Nanobody variants against a bacterial GIY-YIG domain protein

An arginine projects from a helix of our target, a bacterial GIY-YIG domain-containing protein, placing a positive charge beside an exposed strand. Our binder, a 119-residue nanobody, is modelled across both.

Target sequence: MWHVYILKTKNGKLYTGITKDLTRRMRQHNSGNGGRFTRAFGFKKLLYSEIQPTRSHALKRESQIKTWPRNKKLTLVSKSPHPRKNS

Starting nanobody: QVQLQESGGGLVQAGGSLRLSCAASGFTVSTYSMGWYRQAPGKEREFVAAILVDDATFYADSVKGRFTISRDNAKNTVYLQMNSLKPEDTAVYYCAAGRTYYPDGKLYWGQGTQVTVSS

Modelled complex:
């Protein structure tokens, strides 16, 4: 099972990715081992995730989300109930 | 408590149609990723269809063009419209729900409803 996710950097940028293990991937981002984007801009928090049945579905969904303007990504994020308010 | 109750299964002849329902309680279906899976005897449970919080839908290749997933937020219910049914569609159909925010990777499952397609 695959996850497509959107995270927020410390300087407020949005990053979209996929992973099989969401908890491990967020730990990698938080420790500076998640790749260039979050190493350069700092990991702040996970904003959104969704389960995808296969890697192929996850990649297609990731590509689609990456084409969206910031406000459309934030609209998707806002549809998800977050257990802690305040960004 | 998250609960999912499937209904609408039964016996139908090949070429026929059925509509499955998944009534949810303990959460709002519009805030979860909702889906249908199925399991035939002696086989692993397989993905059928999903509807996401932004209404994006996706389907297994074996059901594309024949099955349609939809959501009625007022009834807190998800549907699977199954048309042009084949004997290969015979299975127990399960409704599934996944949180769309930092999940522990778990899906919540219903008890399932039997669909039997005779030739």

Every structure and binding effect here is a computed estimate that only experiments could confirm. Residues are numbered sequentially along each chain, not by an antibody scheme. Each mutant alters the working design, meaning the best binder so far.

Mutant 1. Q: If the S33F mutant were built, would it beat the starting design? A: Probably not; they are predicted to be even. In the binder's CDR1 loop, Ser33 only grazes target Glu50, whereas phenylalanine rests against target Ile51. That hydrophobic contact brings no clear benefit here, so serine stays.

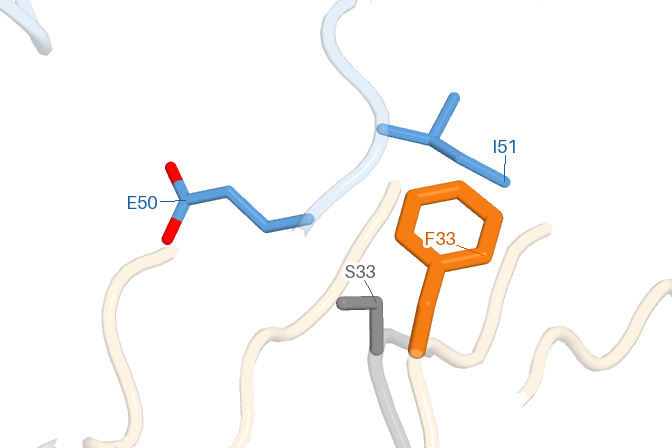
S33F beside target Glu50 and Ile51, with the old side chain gray, the new one orange and target residues blue. These views use one predicted model apiece and draw its polar contacts as dashes; a bond that most other predictions lack is treated as absent in the text.

Mutant 2. Q: Does F58W+P103Y make the complex less stable? A: No, it is predicted to become more stable. In CDR2, Phe58 lies against target Gln52, Pro53 and His57. Tryptophan trades Pro53 for Arg61 and hydrogen-bonds to Gln52, which a phenyl ring cannot do. In CDR3, Pro103 touches target Leu22, while tyrosine reaches Met26 and Leu46. Either change could be responsible, and both enter the working design.

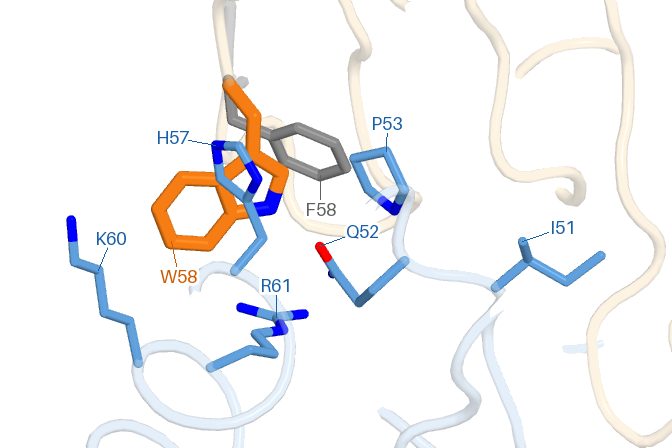
F58W among target Gln52, Pro53, His57 and Arg61.

Mutant 3. Q: If L52G+T100A were the only difference from the working design, would binding remain the same? A: No, predicted binding falls sharply. Binder Leu52 leans on target Arg61, and binder Thr100 meets target Tyr48 and hydrogen-bonds to Ser80. Trimming both side chains probably removes this support, though the mutant cannot be placed reliably on the target.

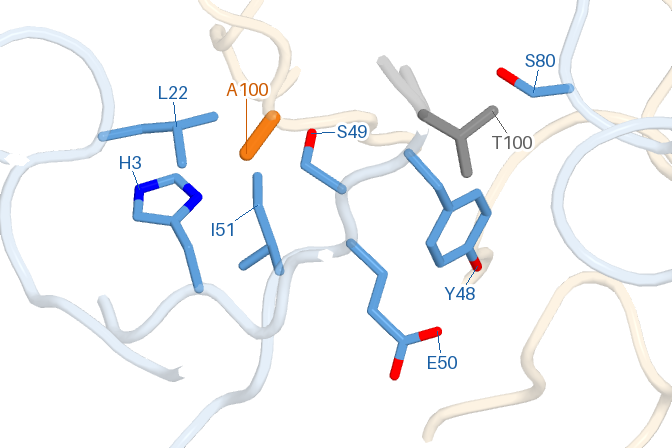
T100A overlaid on the earlier design's pose, near target Tyr48, Ser49 and Ser80.

Mutant 4. Q: Would the current binder bind better or worse after S33F? A: Better, by prediction, and the change is kept. Where serine skims target Glu50, the ring now covers both Ile51 and Pro53, and binder Trp58 also settles against that proline. The same change was neutral earlier, which suggests that its value depends on the surrounding binder residues.

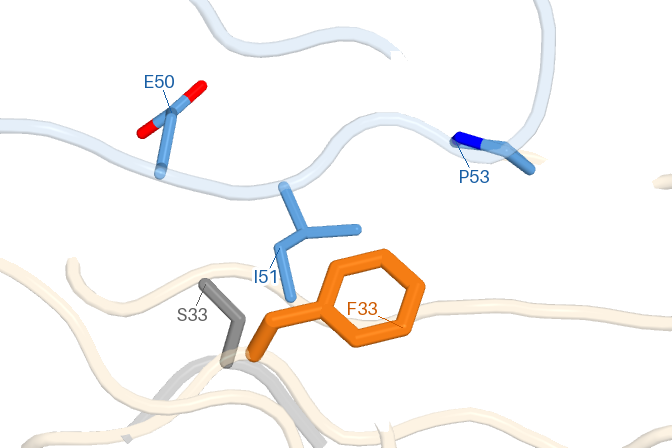
S33F with target Glu50, Ile51 and Pro53.

Mutant 5. Q: Hypothetically, would Y101N+Y103F make this binder worse or better? A: Better, as modelled, and both changes carry forward. Binder Asn101 retains tyrosine's backbone hydrogen bonds to target Ser49 and exchanges contacts with target Leu47 and His82 for Tyr48 and Pro83. Its short amide side chain also bonds to the target backbone at Ser49 and Pro81. Binder Phe103 keeps the tyrosine's current target partners, Leu22, Thr23 and Leu46, and adds Met26 and Asn86. The two contributions cannot be separated.

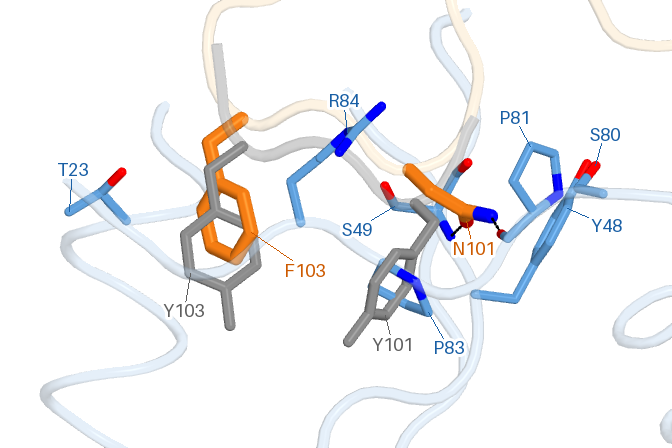
Y101N+Y103F near target Thr23, Tyr48, Ser49 and Pro81.

Mutant 6. Q: Quick question: does V53T improve binding? A: No, it is predicted to bind worse. In CDR2, Val53 sits loosely by target Tyr48, Leu76, Lys79 and Ser80. Threonine hydrogen-bonds to Tyr48, but binder Asp54 loses touch with target Lys79. The new bond may not repay the cost of stripping water from a hydroxyl.

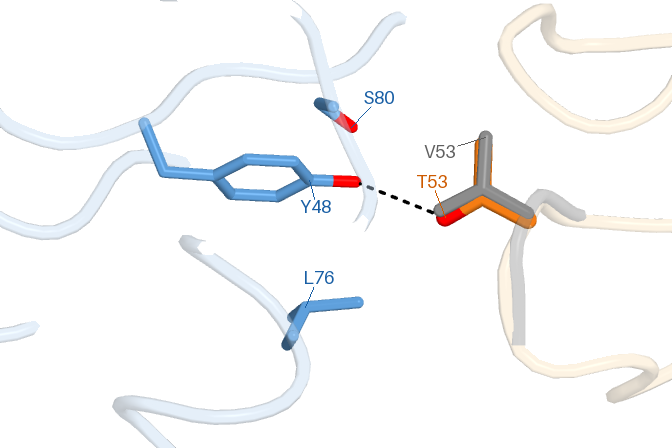
V53T beside target Tyr48, Leu76 and Ser80.

Mutant 7. Q: Assuming N101G+G105R were built, would it beat the working design? A: Probably not; it is expected to fall short. Binder Arg105 reaches target His3 and Leu22 and hydrogen-bonds to Thr23, where glycine made little contact. However, binder Gly101 keeps only the backbone bonds to target Ser49, and neighbouring Thr100 releases target Tyr48 and Ser80. Those losses plausibly outweigh the gains.

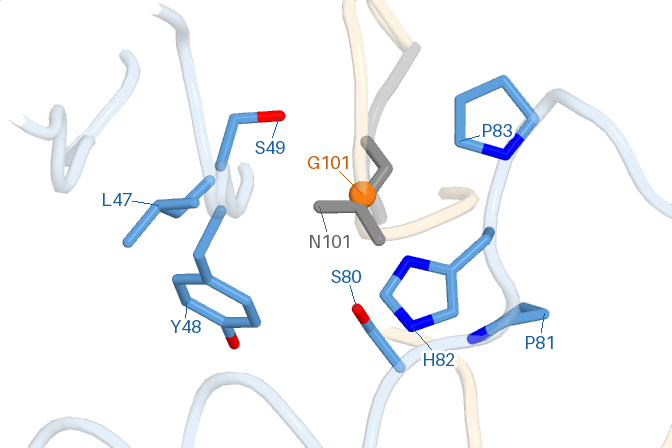
N101G near target Tyr48, Ser49, Pro81 and Pro83.

Mutant 8. Q: Does V53N+F103Y make the association less stable? A: Yes, much less stable in the prediction. Unlike valine, binder Asn53 hydrogen-bonds to target Tyr48 and Ser80, while binder Tyr103 swaps target Met26 and Asn86 for Arg84 and Lys85. Binder Asp54 leaves target Leu76 and Lys79, and binder Thr100 leaves Tyr48. The added polar groups seem to come at the expense of close packing.

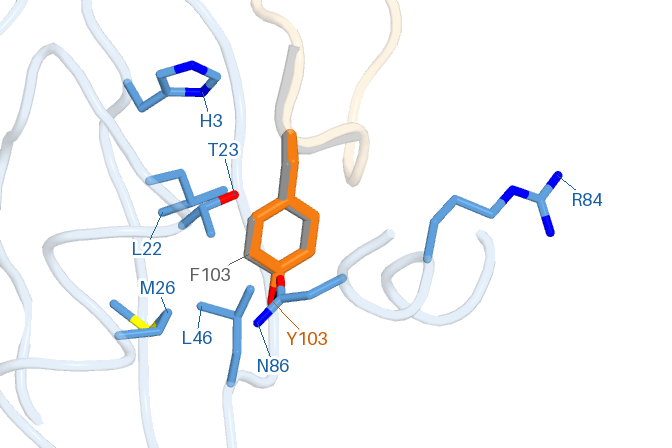
F103Y among target Leu22, Met26, Leu46 and Arg84.

Mutant 9. Q: With W58E+N101I as the only difference, would binding stay the same? A: No, a large decrease is predicted. Glutamate lacks the broad ring that spans target Pro53, His57, Lys60 and Arg61, and isoleucine lacks the amide that bonds to the target backbone. These are likely costs, but the modelled complex is too uncertain to show new contacts.

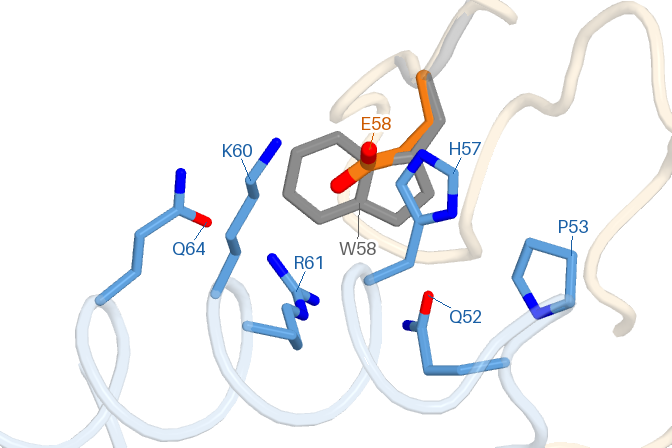
W58E superimposed on the earlier design's pose, beside target Gln52, His57 and Arg61.

Mutant 10. Q: Would the binder bind better or worse after W58D+N101Y? A: Far worse, according to the prediction, and no dependable binding arrangement emerges. Tyrosine at binder position 101 was tolerated earlier, so suspicion falls on the lost tryptophan, although this pair does not isolate it. Nearby target Lys60 and Arg61 need not make an acid welcome.

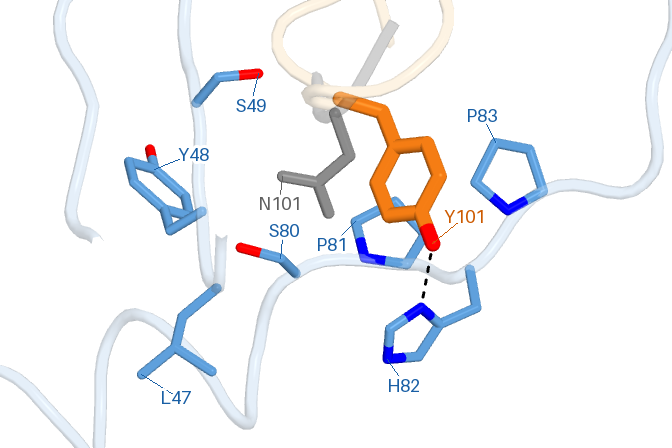
N101Y near target Tyr48, Ser49 and His82.

Mutant 11. Q: Would G98L, hypothetically, make binding worse or better? A: Much worse, as computed. In CDR3, Gly98 just brushes target Ile51. Leucine makes fuller contact, but binder Leu107 loses target Met1, and binder Tyr102 and Phe103 pick up contacts along the target's tail. Glycine may provide room or backbone flexibility that this loop needs.

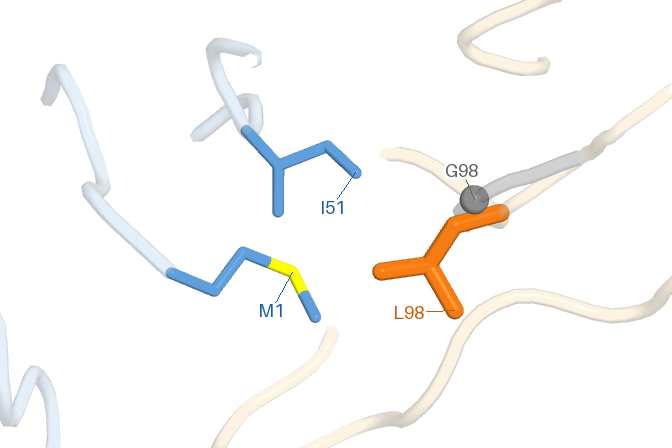
G98L beside target Met1 and Ile51.

Mutant 12. Q: Briefly, does F33W+Y102W help binding? A: No, predicted binding goes down. Binder Trp33 keeps target Ile51 and hydrogen-bonds to its backbone, but gives up Pro53. Binder Trp102 rests on target Arg84 just as tyrosine does. Losing the proline contact is one possible cause.

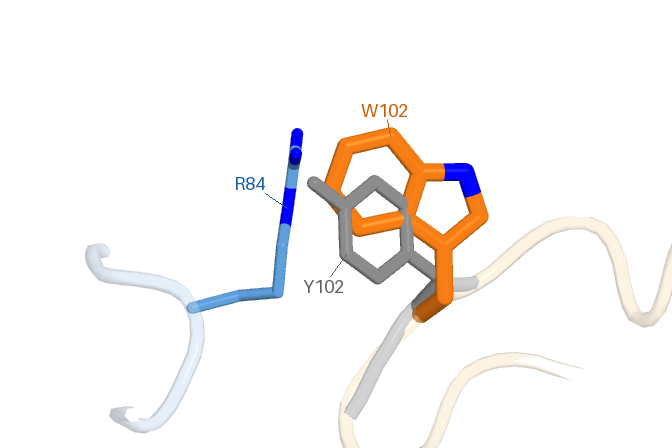
Y102W next to target Arg84.

Mutant 13. Q: If Y102G+L107H were built, would it outdo the working design? A: Probably not; it is modelled as weaker. Binder Gly102 has no ring to lay against target Arg84, while binder His107 retains leucine's contacts with target Met1 and Ile51. Binder Thr100 loses its bond to target Ser80, and binder Asn101 slips off target Tyr48, hinting at a looser CDR3.

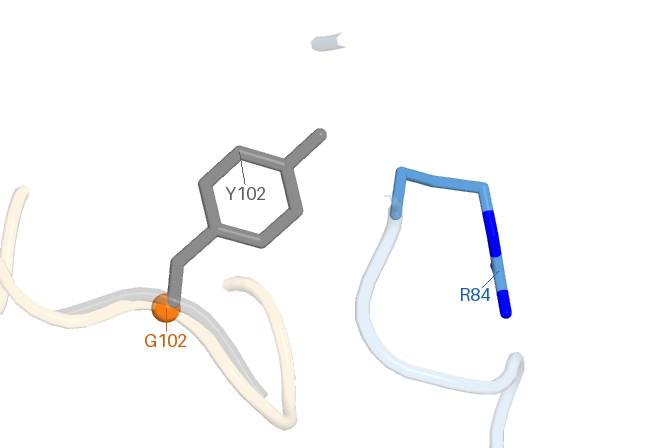
Y102G with target Arg84.

Mutant 14. Q: Does A56Y destabilize the association? A: No, predicted stability is about the same. In CDR2, Ala56 hardly reaches target Arg61, whereas tyrosine lies against target Gln64. That extra contact appears to add little, and the working design keeps alanine.

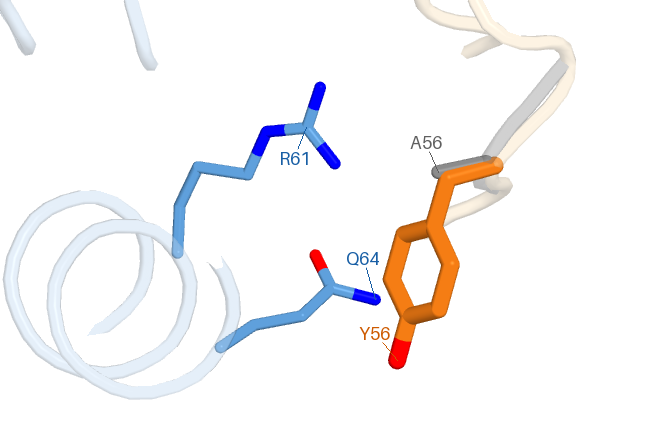
A56Y near target Arg61 and Gln64.

Mutant 15. Q: If only L52M+T100S differed, would binding be unchanged? A: No, it is expected to decrease. Binder Met52 meets target Arg61 as leucine does. Binder Ser100 keeps a hydroxyl but loses threonine's firm contact with target Tyr48 and its bond to Ser80. Threonine's methyl group may both fill space and orient the hydroxyl, though methionine could share the blame.

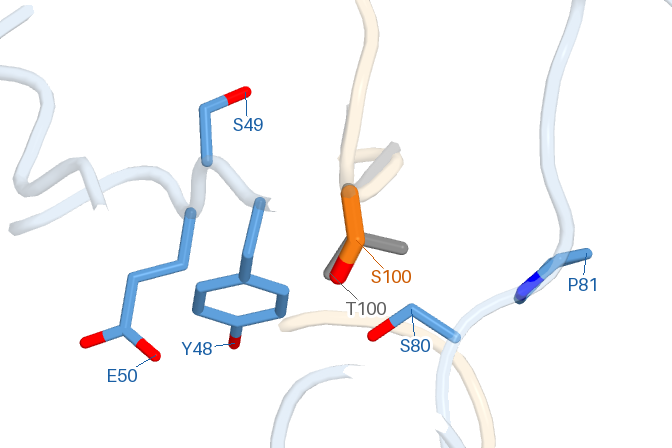
T100S beside target Tyr48, Ser49 and Ser80.

Mutant 16. Q: Would binding be better or worse after D54W+Y102Q? A: Far worse, the prediction suggests. Binder Trp54 spreads over target Trp68, Lys72, Thr75, Leu76 and Lys79, but forfeits aspartate's salt bridge to Arg61. Binder Gln102 replaces ring contact with target Arg84 by hydrogen bonds to Arg84 and Ser87. Wider coverage apparently cannot make up for the lost charge pair.

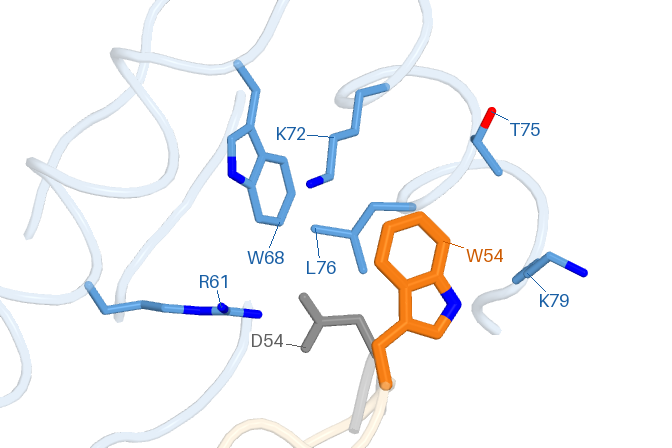
D54W among target Arg61, Trp68, Leu76 and Lys79.

Mutant 17. Q: In principle, would D54Y+W58H make this binder worse or better? A: Much worse, by prediction. Binder Tyr54 hydrogen-bonds to target Glu50, Gln52 and Arg61, but being neutral it forms no salt bridge. Binder His58 keeps the bond to target Gln52 yet falls short of Lys60 and Arg61, and binder Leu52 also leaves that arginine. A weakened grip around Arg61 is a likely explanation.

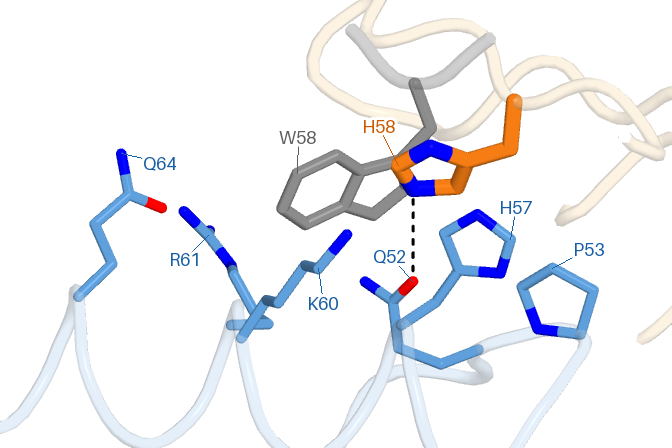
W58H near target Gln52, Pro53, His57 and Arg61.

Mutant 18. Q: Quick question: does F103W make the binder bind better? A: No, modelled binding is worse. Binder Trp103 still touches target Leu22, Thr23, Met26 and Leu46 but misses Asn86, and binder Asp54 loses target Lys79. These small shifts do not clearly explain the result.

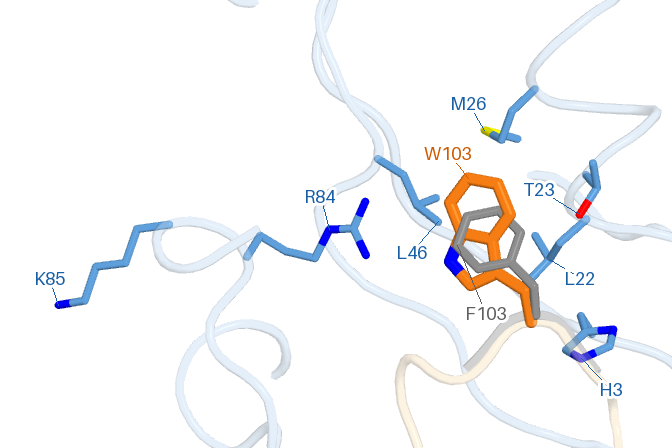
F103W among target Leu22, Thr23, Met26 and Leu46.

Mutant 19. Q: Assuming L52W were built, would it beat the working design? A: Probably not; it is predicted to fall far short. Binder Leu52 supports target Arg61, whereas tryptophan turns to target Glu50 and Gln52 and bonds to Ile51's backbone. Binder Trp58 gains a bond to target His57 but loses its Gln52 bond and Arg61 contact, suggesting that the bulky newcomer crowds it.

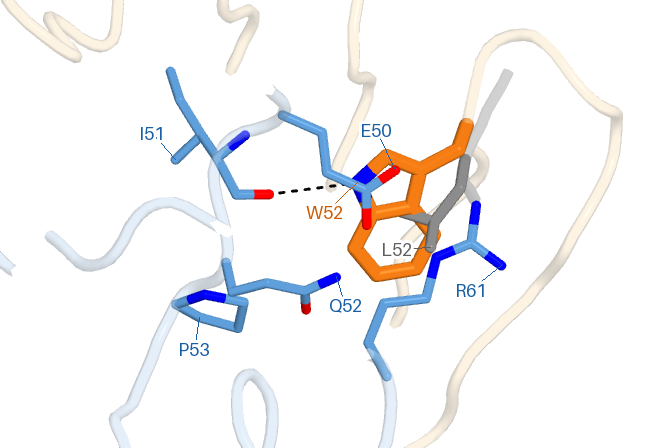
L52W beside target Glu50, Ile51, Gln52 and Arg61.

The best design overall carries S33F+F58W+Y101N+P103F. It is predicted to bind far better than the start, with a confidently modelled interface.

Final nanobody: QVQLQESGGGLVQAGGSLRLSCAASGFTVSTYFMGWYRQAPGKEREFVAAILVDDATWYADSVKGRFTISRDNAKNTVYLQMNSLKPEDTAVYYCAAGRTNYFDGKLYWGQGTQVTVSS

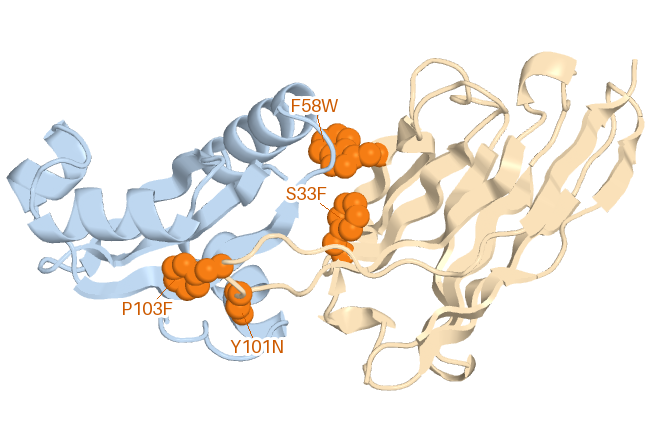
The final complex, with the target pale blue, the binder pale orange and side chains that differ from the start as orange spheres.

So what does this target want? Around its Arg61 helix, the predictions favor a binder with an acid at position 54 for the salt bridge, a medium-sized leucine at 52, and tryptophan at 58, offering a broad ring and a hydrogen bond to target Gln52.

Along the target's strand, they favor compact polar side chains: binder Thr100 against target Tyr48 and Ser80, and binder Asn101 bonded to the target backbone at Ser49 and Pro81. Phenylalanine suits the hydrophobic patches, with binder Phe33 over target Ile51 and Pro53, and binder Phe103 against target Leu22, Met26 and Leu46. Binder Phe47, Tyr102 and Leu107 complete the interface.

The predictions argue against extra bulk at binder positions 52, 98 and 103, and against a polar residue at 53. Paired changes also caution against removing the charge at 54, shrinking 58 or trimming 100. Throughout, they favor preserving these core interactions over adding contacts that displace them.